Engineer: A valine sits on a strand of our target, the CUB domain of human inactive serine protease PAMR1, with hydrophobic side chains from an antibody Fv gathered around it.

The target is: CGQVLRAPKGQILLESYPLNAHCEWTIHAKPGFVIQLRFVMLSLEFDYMCQYDYVEVRDGDNRDGQIIKRVCGNERPAPIQSIGSSLHVLFHSDGSKNFDGFHAIYEEI

The starting Fv is: VH: QVQLVESGGGVVRPGRSLRLSCAASGFTFSSVTMNWVRQAPGKGLEWVAYIRGPSGDKYYRDSVKGRFTISRDDSKNTLYLQMNSLRTEDTAVYYCARGLYGAGDSEGPGSALEVWGLGTTVTVSS VL: DIVMTQSPLSLSVTPGEPASISCRSSQSLVDSYGITFVDWYLQKPGHSPQLLIYLNSFRASGVPDRFSGSGSGTEYTLKISRVEAEDVGVYYCMQSVETPYTFGQGTKLEIK

How should I read the variants?

Analyst: Every structure and every change in binding here is a computer prediction, with no laboratory measurement behind it. Each step is compared with the parent, the best design so far. Numbering is sequential along each chain. Binder residues carry VH or VL, and the rest are the target's.

Engineer: What does VL D31->G do? That CDR-L1 aspartate forms a salt bridge with target R76.

Analyst: It is predicted to be harmful, and the parent stays. The variant cannot be placed reliably on the target, but glycine has no charge to offer R76, which is the likely cost.

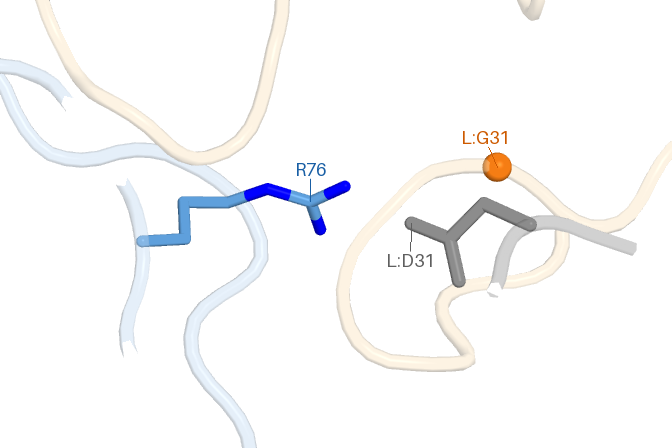
VL D31->G overlaid on the parent's pose near target R76, with the old side chain gray, the new one orange and target residues blue. Dashes in these pictures mark polar contacts in a single prediction; the discussion ignores those that don't recur across predictions.

Engineer: What about VH P54->R with VH G108->T? The CDR-H2 proline rests against target D100, and the CDR-H3 glycine has no consistent partner.

Analyst: Computed binding goes up, and this becomes the parent. The arginine lies against F99 and forms a salt bridge with D100, while the threonine hydrogen-bonds to the V40 backbone. VH Y101 loses touch with L13. Either new polar contact could explain the gain, so neither gets sole credit.

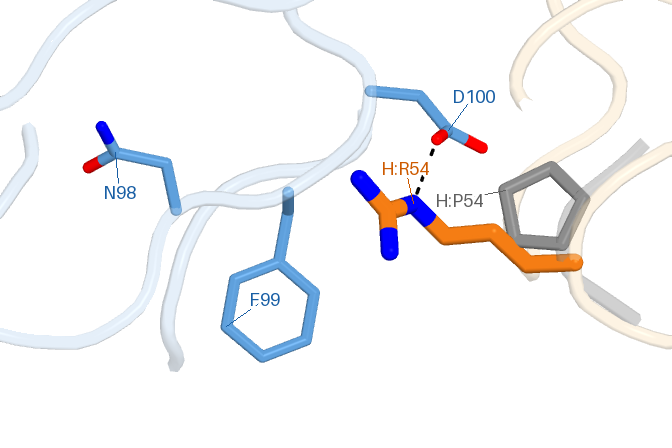
VH P54->R near target N98, F99 and D100, with the old binder overlaid on the new pose.

Engineer: And VH S31->L with VL L55->W? The CDR-H1 serine grazes target S16 and D100, and the CDR-L2 leucine sits against V40 and I105.

Analyst: The pair is strongly disfavored by the calculation and is dropped. No dependable binding geometry emerges. Tryptophan may be too bulky for the leucine's place, though the VH mutation could also be responsible.

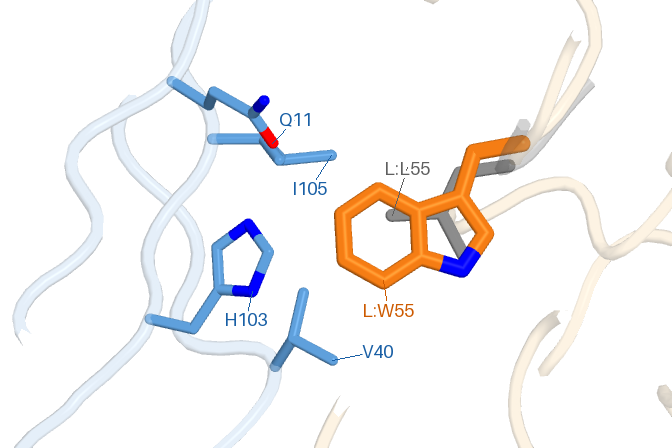
VL L55->W with target Q11, V40, H103 and I105.

Engineer: How does VH V32->Y fare? This CDR-H1 valine only just reaches target E15.

Analyst: The variant is predicted to bind more tightly and becomes the parent. Tyrosine hydrogen-bonds to E15, probably because its length brings a hydroxyl within reach of the carboxylate. Elsewhere, VL F58 loses contact with K9.

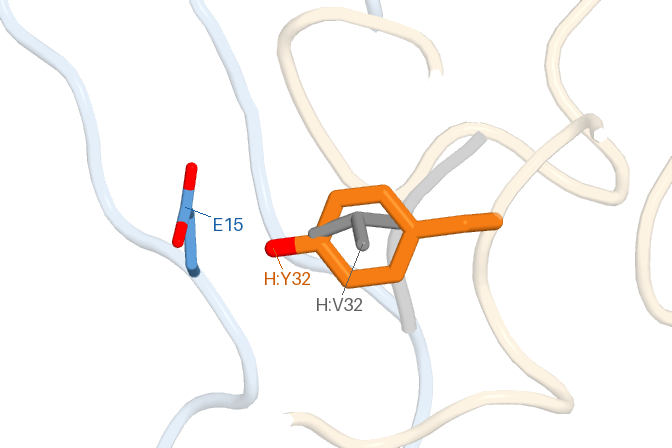
VH V32->Y beside target E15.

Engineer: What happens with VL L55->K? In this parent the leucine leans on target V40.

Analyst: Computed binding goes down sharply, so leucine stays. Lysine still touches V40, but the contacts of VH S106 with M41 and VL Y54 with Q11 loosen. Putting a charge against a hydrophobic surface is probably costly.

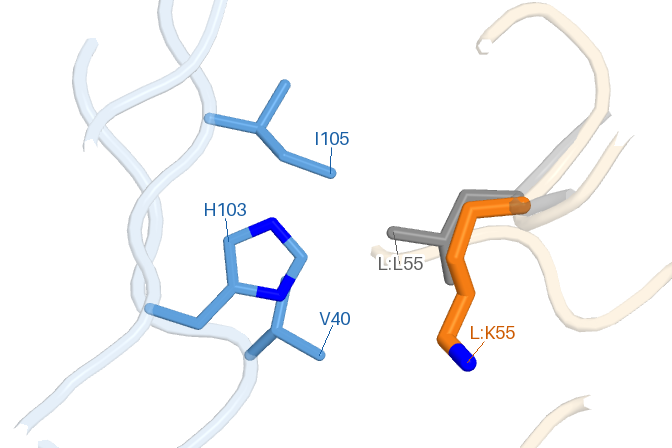
VL L55->K with target V40, H103 and I105.

Engineer: Take VH G102->K with VL Y54->K. The CDR-H3 glycine skims target M41 and D100, and the framework tyrosine lies against Q11 and hydrogen-bonds to it.

Analyst: This is expected to be a weaker binder and is set aside. VH K102 only brushes D100, and VL K54 hardly reaches Q11. VH Y101 shifts from H103 toward E15 and S16, and VH G104 loses its backbone hydrogen bond to D100. Either the missing tyrosine or the disturbed loop could account for it.

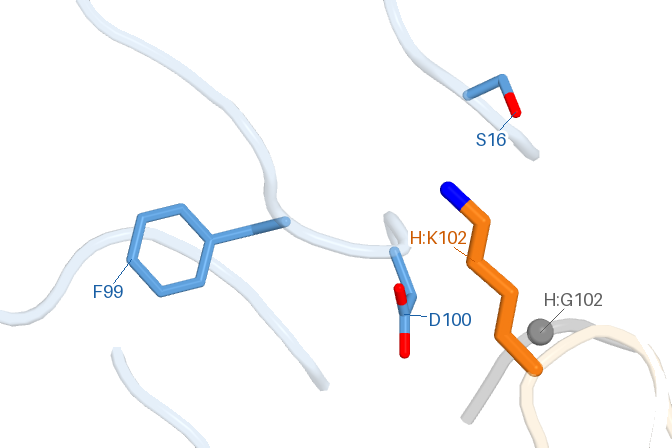
VH G102->K with target S16, F99 and D100.

Engineer: What about VL L55->D, replacing that same leucine against target V40?

Analyst: It is predicted to be very harmful, and the parent stands. There is no trustworthy pose to inspect. Since both charges fare badly here, the position probably needs a nonpolar side chain.

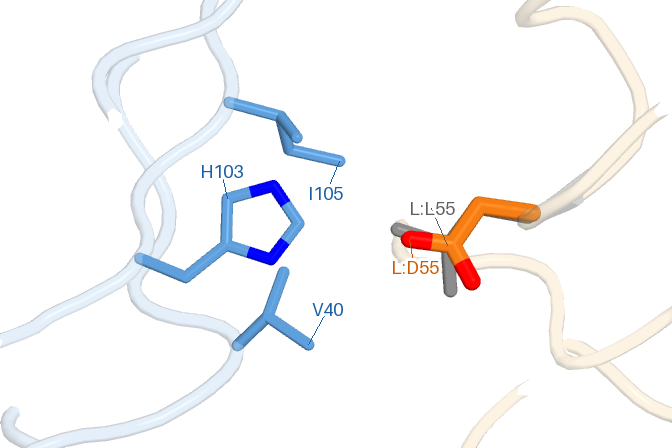
VL L55->D overlaid on the parent's pose near target V40, H103 and I105.

Engineer: In CDR-L1, VL I35 nestles against target R38, V40 and I105. What does VL I35->W do?

Analyst: The variant is predicted to bind far more weakly and is not kept. The Fv adopts a different pose, with tryptophan hydrogen-bonding to Q36 and touching R38, I105 and Y106, but no longer V40. The large ring probably does not fit the original arrangement.

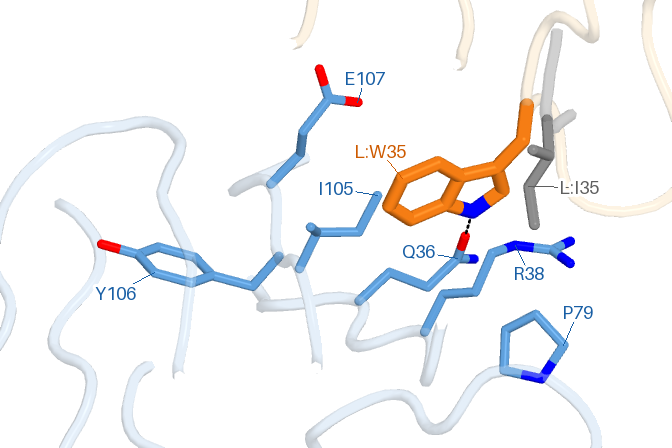
VL I35->W near target Q36, R38, I105 and Y106, with the old binder overlaid on the new pose.

Engineer: And VL I35->M, starting from those same contacts?

Analyst: It is strongly disfavored by the calculation, so isoleucine remains. Methionine keeps R38 and V40 but gives up I105, which VL L55 picks up. These modest shifts hardly explain so large a drop, though a compact, branched side chain may fit better than a flexible one.

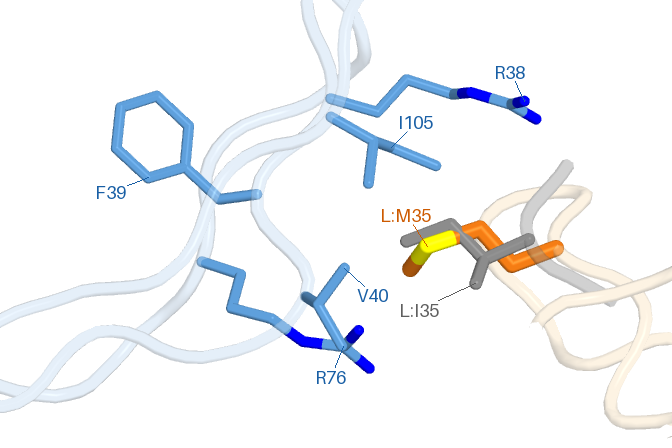
VL I35->M with target R38, V40 and I105.

Engineer: VH S111 in CDR-H3 makes no lasting contact with the target. How does VH S111->H do?

Analyst: It is predicted to be helpful and is carried forward. Histidine settles against V40, and VH Y101 gains contact with E15 and a hydrogen bond to H103. VL F58 returns to K9, although VH Y32 loses its bond to E15. Fuller coverage of the valine is a plausible reason for the gain.

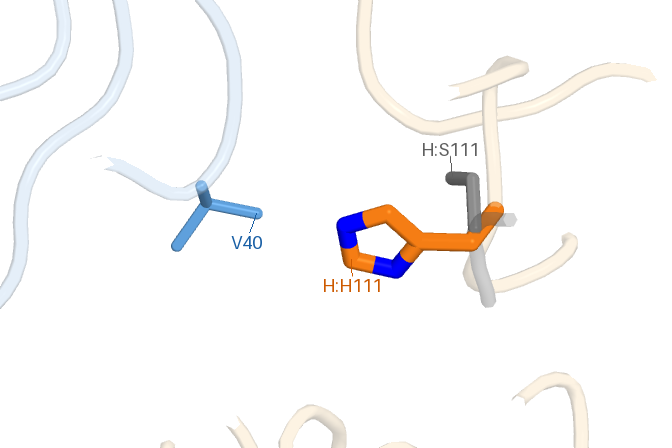
VH S111->H beside target V40.

Engineer: What of VH D105->I? This CDR-H3 aspartate hydrogen-bonds to target S43 and, through its own backbone, to N74, while sitting near the like charge of D100.

Analyst: Computed binding goes down steeply, and the parent is retained. Isoleucine merely grazes S43 and D100, and both hydrogen bonds vanish. The polar contacts apparently outweigh any relief from charge repulsion.

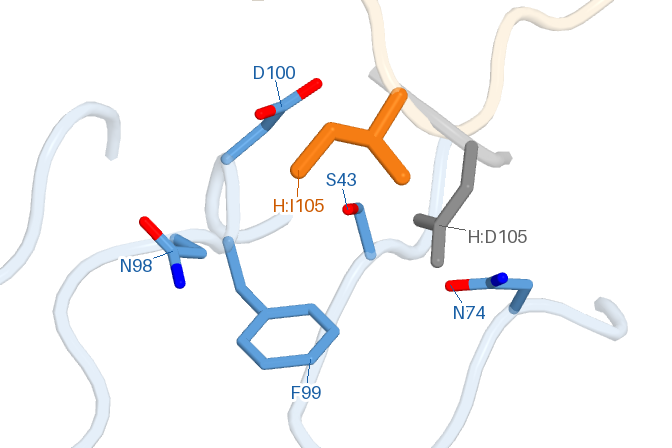
VH D105->I with target S43, N74 and D100.

Engineer: Suppose VH D105->I comes with VL Y33->N. That CDR-L1 tyrosine lies on target R76 and P77, and its backbone bonds to R38.

Analyst: This is expected to be a much weaker binder, so neither mutation is kept. Asparagine holds R38 and R76 and bonds to the P77 backbone. Isoleucine retains the N74 bond this time but still lacks the one to S43, and VH S106 leaves M41 in both variants. Those shared losses may matter, while the asparagine's own effect is unclear.

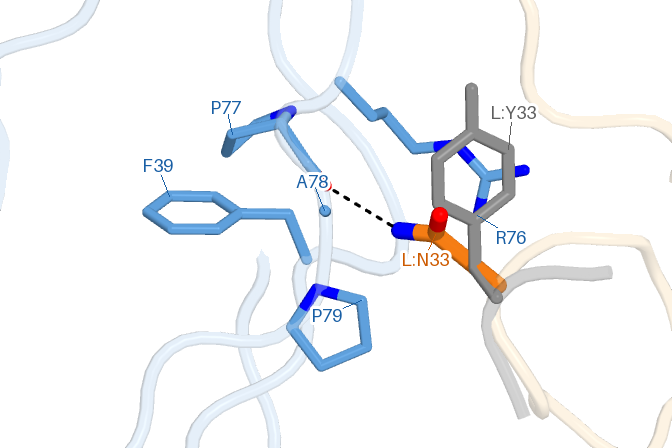
VL Y33->N with target R76, P77 and P79.

Engineer: How about VH R54->S with VH Y101->M? The arginine pairs with target D100. The CDR-H3 tyrosine covers L13, E15, M41 and H103, hydrogen-bonding to that histidine.

Analyst: The variant is predicted to bind more weakly, leaving the parent in place. Serine finds no stable partner. Methionine touches E15, M41 and target G101 but misses L13 and H103, and VH G104 and VH D105 lose their hydrogen bonds. Losing the salt bridge, the aromatic ring or both could be the cause.

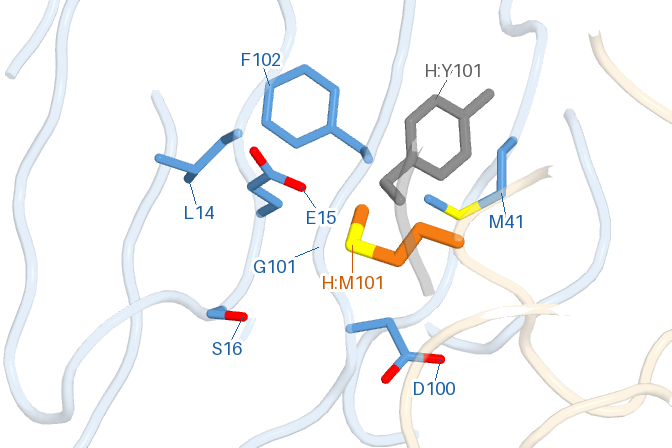
VH Y101->M with target E15, M41 and G101.

Engineer: What follows from VH G102->N with VL D31->T? The glycine lightly touches target M41 and D100, and the aspartate pairs with R76.

Analyst: Together they are predicted to be very harmful and are dropped. Asparagine rests on D100, but the bonds from VH G104 to D100 and VH D105 to S43 disappear. Threonine makes no steady contact. The lost salt bridge echoes the first step, though a disturbed CDR-H3 may contribute too.

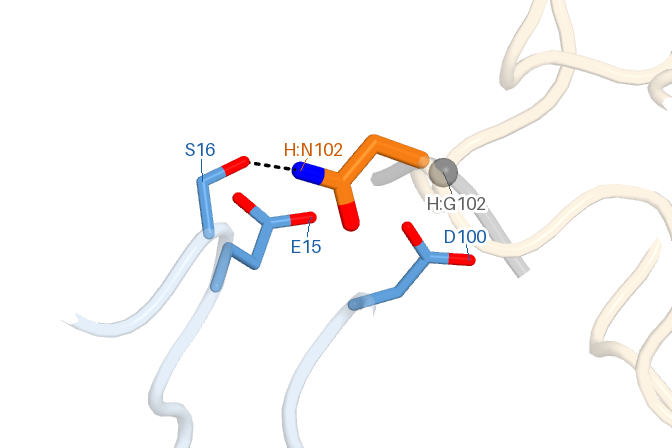
VH G102->N with target E15, S16 and D100.

Engineer: And VH G102->L with VH G104->P? The former glycine skims target M41 and D100, and the latter's backbone hydrogen-bonds to D100.

Analyst: Computed binding goes down a long way, and the parent stays. Leucine contacts E15 and D100, while VH Y101 leaves L13 and E15. Proline scarcely meets D100 and has no backbone NH to donate. That, or crowding by leucine, may explain the result.

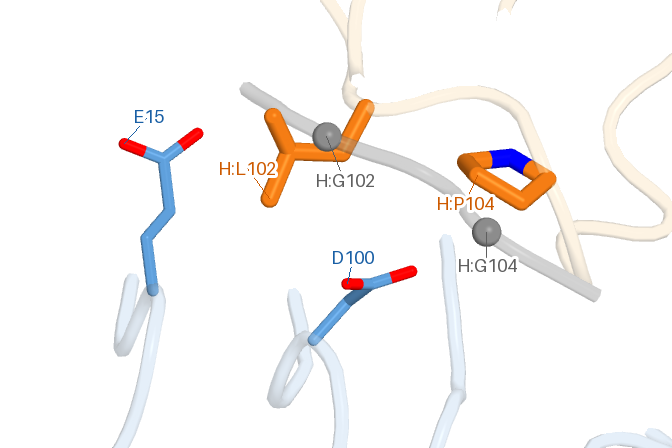
VH G102->L and VH G104->P with target E15 and D100.

Engineer: Which design ranks highest overall?

Analyst: The one carrying VH V32->Y, VH P54->R, VH G108->T and VH S111->H. It is predicted to bind far more tightly than the start, with a confidently modelled interface.

Its sequence is: VH: QVQLVESGGGVVRPGRSLRLSCAASGFTFSSYTMNWVRQAPGKGLEWVAYIRGRSGDKYYRDSVKGRFTISRDDSKNTLYLQMNSLRTEDTAVYYCARGLYGAGDSETPGHALEVWGLGTTVTVSS VL: DIVMTQSPLSLSVTPGEPASISCRSSQSLVDSYGITFVDWYLQKPGHSPQLLIYLNSFRASGVPDRFSGSGSGTEYTLKISRVEAEDVGVYYCMQSVETPYTFGQGTKLEIK

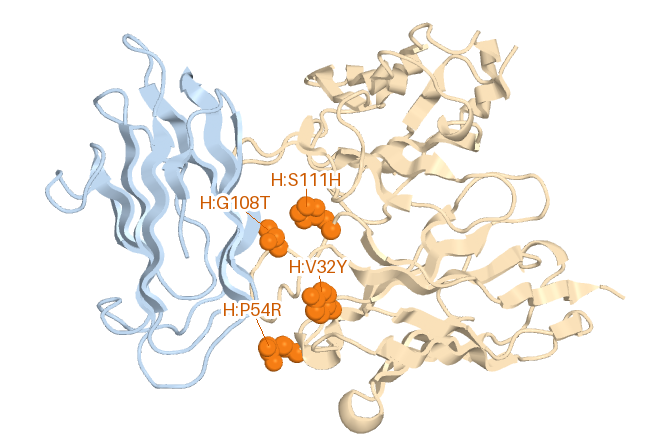
The whole final complex, with the target pale blue, the binder pale orange and side chains that differ from the start as orange spheres.

Engineer: So what does this target want from a binder?

Analyst: The predictions favor snug, largely nonpolar coverage of V40 by VL I35, VL F37, VL L55 and VH H111, with VL F58 on nearby I105. They disfavor either charge at VL 55, possibly bulk there too, and tryptophan or methionine at VL 35.

Around that patch, they favor complementary charges, with VL D31 facing R76 and VH R54 facing D100. The preferred design also has VH T108 bonding to the V40 backbone, aromatic VH Y101 across M41 and H103, and VL Y54 bonding to Q11. Of these, only VL D31 is mutated alone. Tyrosine is favored at VH 32, though its E15 bond does not persist.

In CDR-H3, the predictions favor a hydrogen-bonding aspartate over isoleucine at VH 105. They also suggest keeping the glycines at VH 102 and VH 104, since every paired mutation replacing them lowers computed binding.